The target is a bacterial DUF1643 domain-containing protein: MAMVSEMESGAIFSEDRDYRYVLWRKWDSGFLFGEKDRGKVVAFHGLNPSTADERKNDPTVTRWIGYAKAWGFTAMFVVNLFGLRSTFPEGLYQALEHGKDPVGPENDRWIREISEKVALNVACWGVHGGFMDRGKAVREMVPGFHVLGLTREGFPKHPLRQRKDLKPVEWR

The starting design is a 63-residue minibinder: MEELEITILAKFEDVFSTIDKVKEALKGLKLTSLVVKPARGPDESGEMVDVKAIIFKYEVPEQ

Folding the sequences together gives this model.
């Protein structure tokens, strides 16, 4: 099966590509937001982008694709609390210390645009979502979240340390 | 194998509908890359405003 060669794979960046605001994957032939497709799209909300781009996945994106397929979706979007690309959460803190906005000027606008159009929003940003109160701010933007689970501190669990067969649960 | 690159300008709110329209028009070709980034472009009056550039790359079979 040539599923990788048939997967639509895209991303939205800032001019310098320091920020990745949106990443998406679609593994069927339909539209992203056509009337017949609206019930078939999920959005995952992470902390910040790592290495994935318009052509390649990282381990987190790969796990999210697996969940979305298992749950019956045909496309997924990824948006983040912070738009700044970094492989470690410390990069977000260091950016702020050096006067660089880790959120990014267009990040909230893209979160709102995507979250209102998808059938399901899943929060997966982990304990670092407390930084700059971003988890709280984004939770207020989105009409409702599901999670894979909550940490002891009450943050949505990151997908990489979770079972592959989880189902999303409502975040009350 | 040859590569075709197409750039379309669209307002923020039209990005995904524009993507779907281009995909339908070129459904016989293999899409290999899809990037959206900031750009400047004319509005209805000709004034240059902030828009998005949607950059498609397609694989075209050699004939």

The site combines an exposed strand, a hydrophobic patch and surrounding charges. The binder's second strand pairs with the backbone of target A11 and F13, while its helix lies against target W24, L32, F33 and W110. All structures and effects here come from computer prediction, not measurement. Each mutant is made from the reference, the best design so far, and compared with it. Residues belong to the binder unless marked as the target's.

Is any binding penalty predicted from F12→V, K23→Q, E24→R and V36→W?

Prediction: Yes, a large one. V12 loses the phenylalanine's contacts with target W110 and E113, and Q23 gives up the salt bridge to target E8. The pose shifts, and the strand's backbone bonds to target A11 disappear. The bulky W36 may disturb the pairing, though the blame cannot be separated.

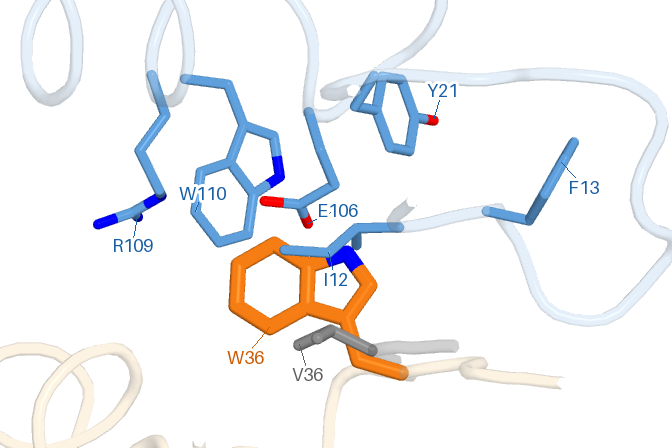
V36→W near target I12, E106 and W110, with the binders superimposed, the old side chain gray, the new one orange and target residues blue. Here and below, any dashes link polar atoms that lie close in one sampled model; the text follows the consensus of the predictions, so the two can differ.

A colleague expects T32→S to bind more poorly than the reference. Do the predictions agree?

Prediction: No, it binds more strongly. Strand position 32 only grazes the target, at R55 before and S9 after. Nearby, however, L34 gains a backbone hydrogen bond to target S9, and S33 meets target E54. Removing threonine's methyl may let the strands pair further. The reference now carries S32.

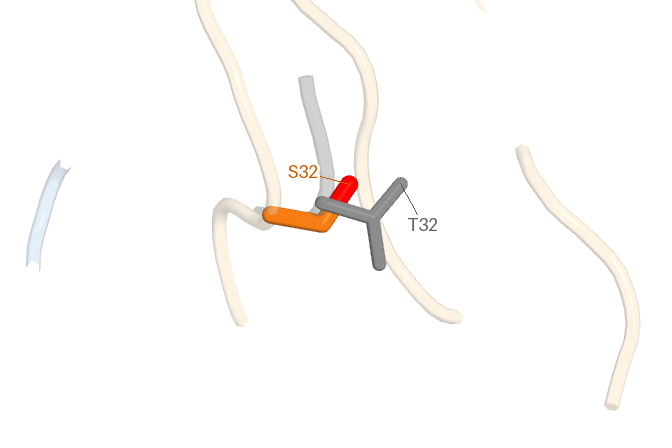
T32→S, with no target residue near enough to draw.

What verdict would you expect for F16→L, L34→E, P38→G and K52→E?

Prediction: Strongly unfavourable. No reliable pose emerges, so explanations rest on the old contacts. The swaps shrink F16 in the hydrophobic patch, put a charge beside target W24 and E8, remove the proline against target S14 and E15, and reverse the charge paired with target E106. Any could contribute.

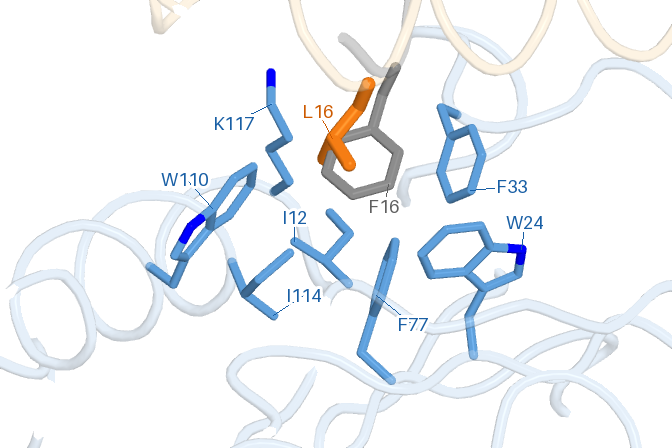
F16→L among target W24, F33, F77, W110 and I114.

Is the modelled effect of F12→L, V15→Y, S32→T and K52→R on affinity enhancing, neutral or detrimental?

Prediction: Highly detrimental. The binder cannot be placed with confidence. F12 and V15 both rest on target W110 in the reference, so reshaping them together may spoil that fit. The mutant also undoes the helpful serine swap, while R52 at least keeps its charge.

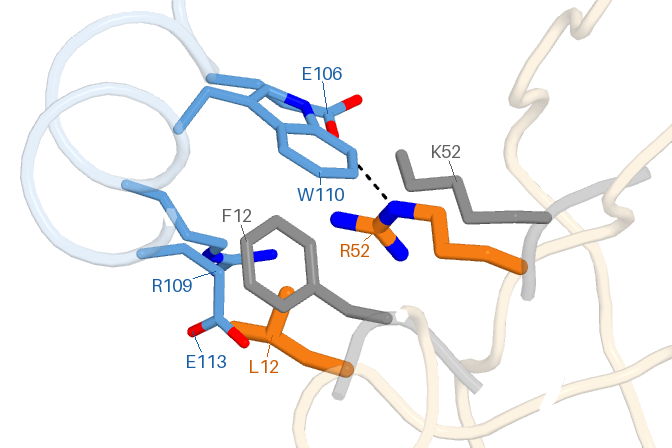
F12→L and K52→R beside target E106, R109, W110 and E113.

What do F12→H, D20→N, L34→W and K37→T do to predicted affinity?

Prediction: They raise it. H12 keeps the ring's packing on the target helix and adds hydrogen bonds to target R109 and E113. W34 hydrogen-bonds to target E8 and extends the packing to target G10, I12 and F33. N20 retains a bond to target F33's backbone, and T37 makes only light contact. Rings that both pack and hydrogen-bond plausibly suit this mixed surface, but no swap is isolated. All four enter the reference.

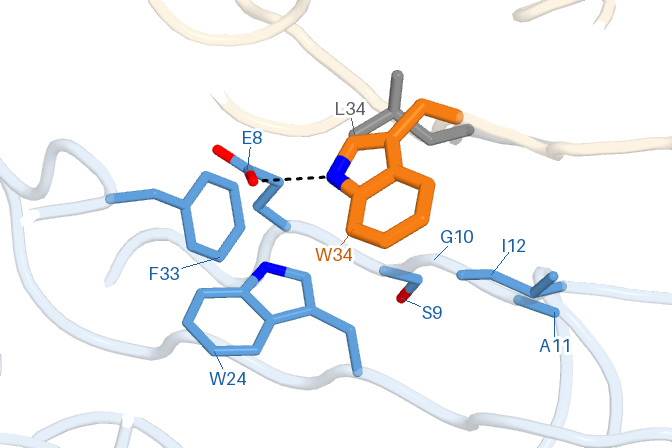
L34→W beside target E8, I12, W24 and F33.

Is the binder expected to attach better after H12→V, N20→F, K30→V and S33→Q?

Prediction: No, far less well. V12 cannot form histidine's hydrogen bonds, and F20 trades the bond to target F33's backbone for packing on target F31. Q33 moves from target S9 and E54 to target R55, while loop position 30 stays marginal. The lost polar contacts are likely contributors.

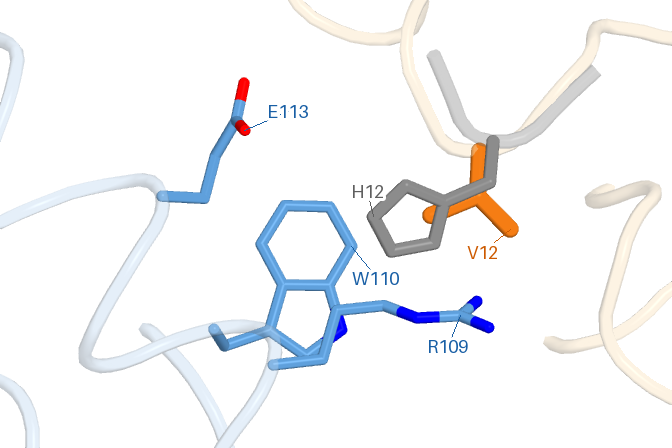
H12→V next to target R109, W110 and E113.

Does N20→L carry a predicted binding penalty?

Prediction: Yes. Asparagine packs on target L32 and F33 and bonds to the latter's backbone, whereas leucine only brushes that loop. K23 also loses its bond to target F31's backbone. Despite its greasy neighbours, this helix position seems to need a hydrogen-bonding side chain.

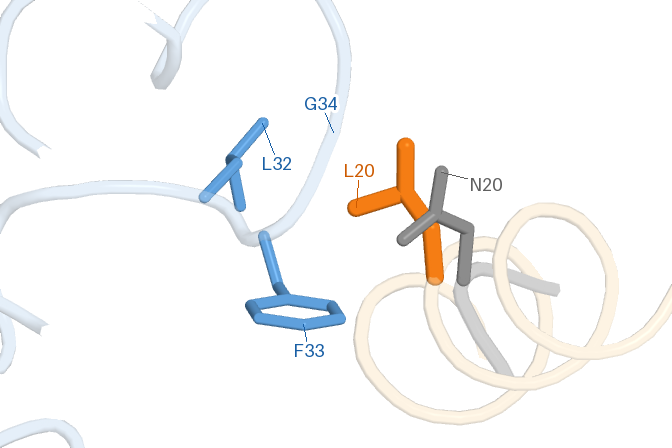
N20→L beside target L32, F33 and G34.

Your colleague expects T37→D to weaken binding. Is that borne out?

Prediction: No, binding is comparable. Aspartate replaces faint contacts along the target strand with a salt bridge to target R17. The cost of stripping water from the charges may offset their attraction. The reference keeps T37.

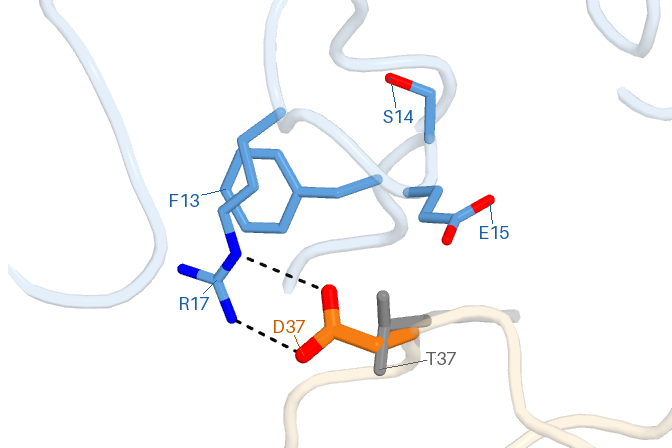
T37→D near target F13, S14, E15 and R17.

What is the computed verdict on H12→K, S33→T, W34→Q and V35→L?

Prediction: Unfavourable; binding goes down. K12 loses histidine's hydrogen bonds and sets a positive charge beside target R109. Q34 preserves the strand pairing and bonds to target E8 and W24, but no longer covers target I12 and F33. T33 and L35 both lose target E54. Repulsion and thinner packing could each matter.

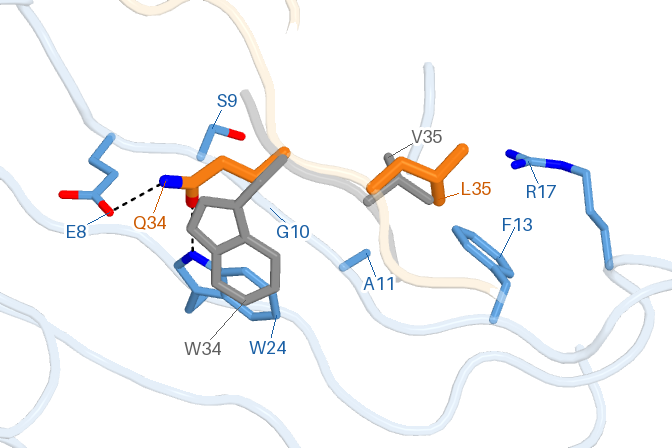
W34→Q and V35→L near target E8, F13 and W24.

How would you classify the predicted effect of K23→Y, L31→F, S33→K and V35→T?

Prediction: Severely detrimental. Y23 packs on target E8 and F31 but forfeits lysine's salt bridge and hydrogen bond. K33 lies against the like-charged target R55. Binder F31 keeps its predecessor's contact with target E8, and T35 bonds to target E54 but leaves target F13. The altered charges are plausible culprits.

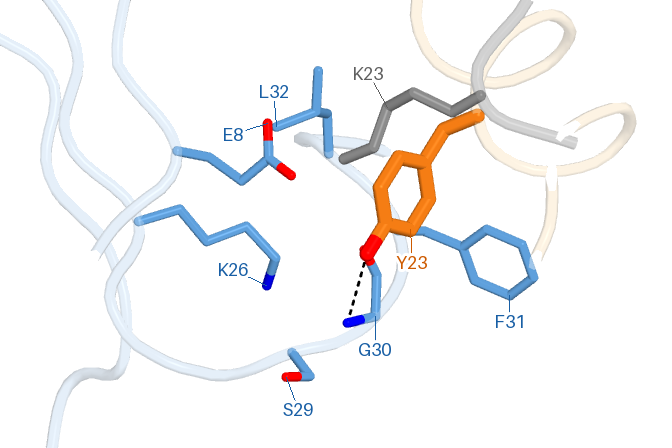
K23→Y near target E8, K26 and F31.

What happens to modelled affinity with H12→M, F16→L, V35→W and K57→D?

Prediction: It falls sharply. M12 packs on the target helix without histidine's hydrogen bonds, and L16 no longer reaches target F77 and I114. W35 loses target F13, D57 has no lasting contact, and the pose moves. Hydrophobic character alone may be insufficient at positions 12 and 16.

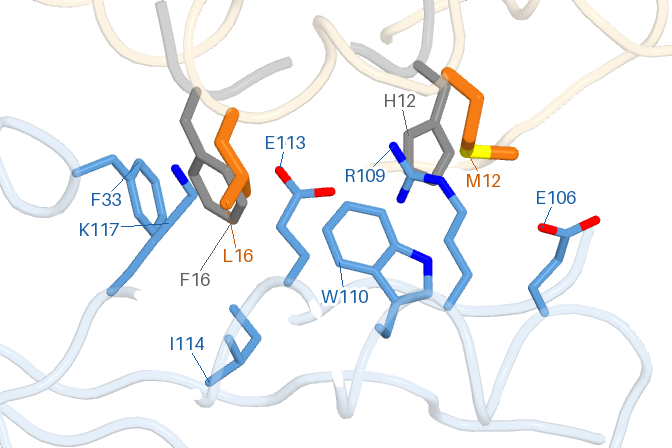
F16→L and H12→M beside target F33, R109, W110 and I114.

Would you expect better attachment after K57→R?

Prediction: No, about as before. Arginine in the third strand adds packing against target R55 but leaves two positive charges close together, so perhaps little changes on balance. K57 stays.

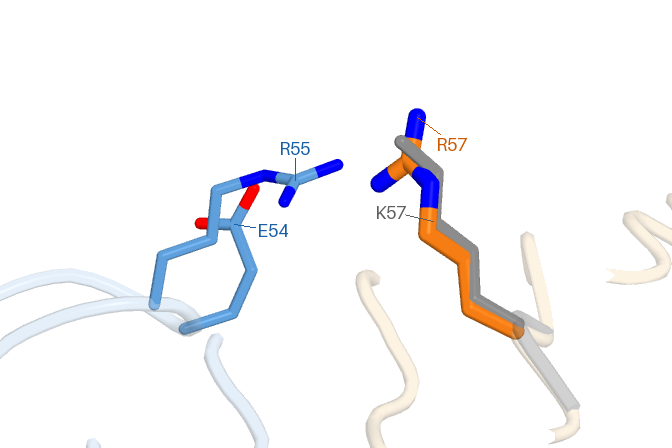
K57→R beside target E54 and R55.

Is a binding penalty expected from V15→M, F16→H, N20→D and P38→K?

Prediction: Yes, a heavy one. There is no dependable pose to inspect. Placing a polar histidine in the hydrophobic patch is a reasonable suspect. D20 is already accommodated in the starting design, and the effects of M15 and K38 cannot be separated.

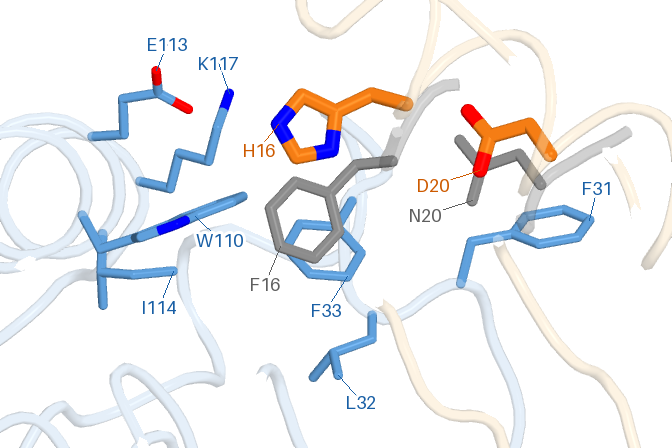
F16→H and N20→D near target L32, F33, W110 and I114.

Your colleague thinks I19→V lowers predicted affinity. Do you agree?

Prediction: Your colleague is right, and the drop is large. Isoleucine reaches from the helix to target F33, while valine, one carbon shorter, makes no steady contact. N20 also loses its hold on that residue. This small contact may help seat the helix against the target loop.

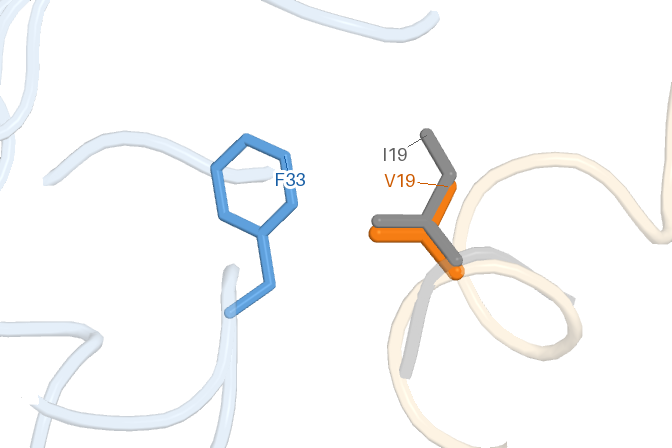
I19→V opposite target F33.

What verdict do the predictions give F16→E?

Prediction: Very unfavourable. Glutamate forms a salt bridge with target K117 but abandons target F77, W110 and I114. An ion pair at the rim apparently cannot replace a ring in the hydrophobic patch.

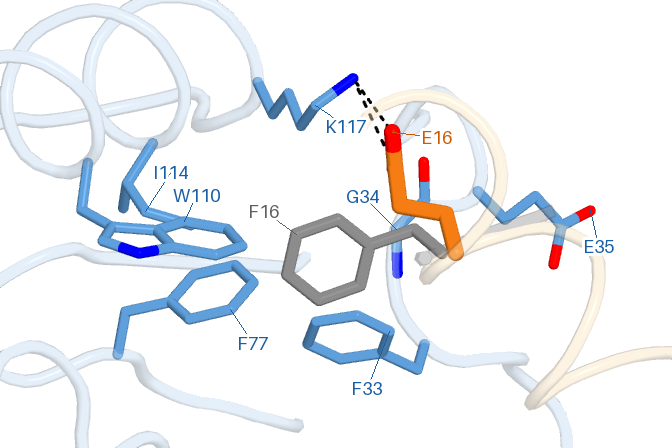
F16→E among target F33, F77, W110, I114 and K117.

Is S32→N predicted to be enhancing, neutral or detrimental?

Prediction: Neutral. Both residues bond to target S9 through the backbone. Asparagine, like serine, lacks threonine's branching next to the main chain, which may explain the tolerance. S32 remains.

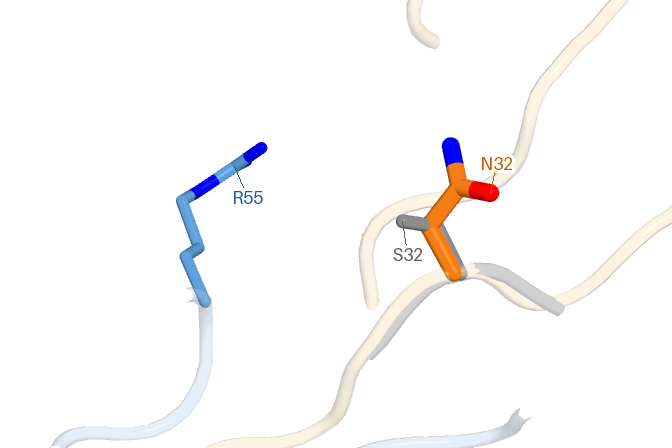
S32→N with target R55.

What do E3→W, K30→H, W34→Y and P38→T do to computed affinity?

Prediction: They lower it greatly. W3 loses the first strand's salt bridge to target R55. Y34 bonds to target E8 and W24 but loses packing on target I12 and F33 and the backbone bond to target A11. New hydrogen bonds from H30 to target E6 and T38 to target E106 seemingly do not compensate.

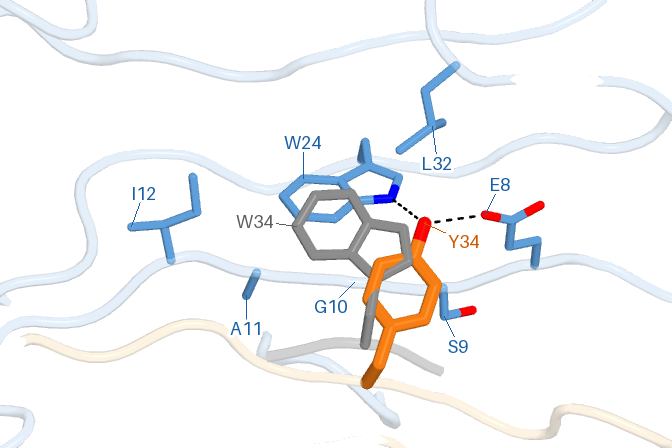
W34→Y near target E8, A11, I12 and W24.

Is attachment predicted to improve after E3→S, V15→D, K30→R and V36→L?

Prediction: No, it is much poorer. S3 loses the salt bridge to target R55, and D15 puts a charge where valine grazed target W110. H12 also comes away from target R109 and W110. L36 keeps valine's contacts and R30 bonds to target S5's backbone, so the first two swaps are likelier causes.

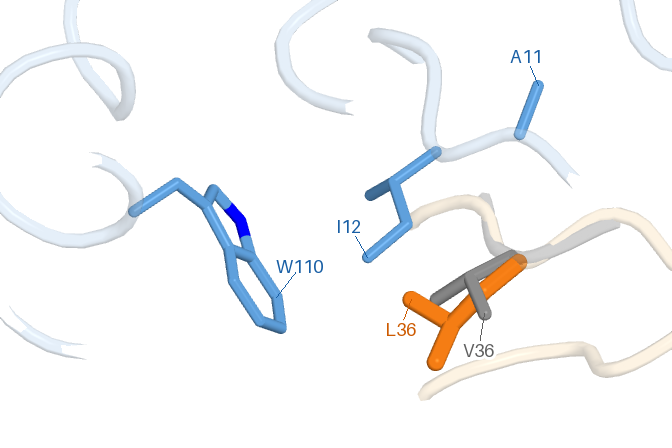
V36→L beside target A11, I12 and W110.

The best design carries T32→S, F12→H, D20→N, L34→W and K37→T. It is predicted to bind far better than the start, with a confidently modelled interface: MEELEITILAKHEDVFSTINKVKEALKGLKLSSWVVTPARGPDESGEMVDVKAIIFKYEVPEQ

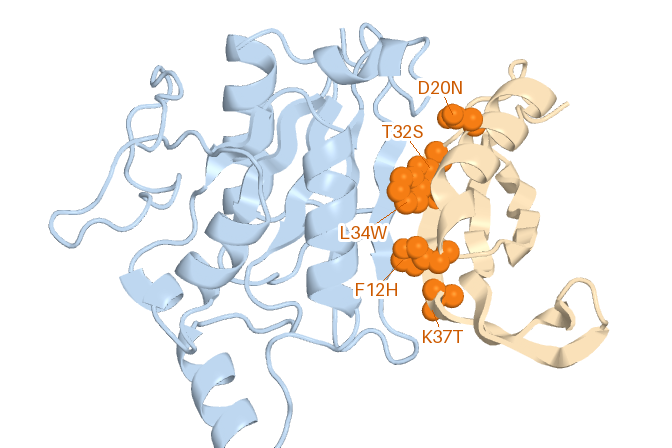
The final complex, with the target pale blue, the binder pale orange and side chains that differ from the start as orange spheres.

For this target, the predictions favor a strand paired with target S9, A11 and F13, with serine or asparagine at position 32, beside a closely fitted helix. Single swaps support an aromatic F16 in the hydrophobic patch, the full reach of I19 to target F33, and a hydrogen-bonding N20 against the target loop. Combined swaps suggest, less firmly, histidine at 12, tryptophan at 34, valines at 35 and 36, and the salt bridges from E3, K23 and K52 to target R55, E8 and E106. Positions 37 and 57 tolerate the alternatives tried. Avoid charge at 16, a shorter side chain at 19, a purely hydrophobic one at 20, and trading well-fitted packing for extra polar contacts.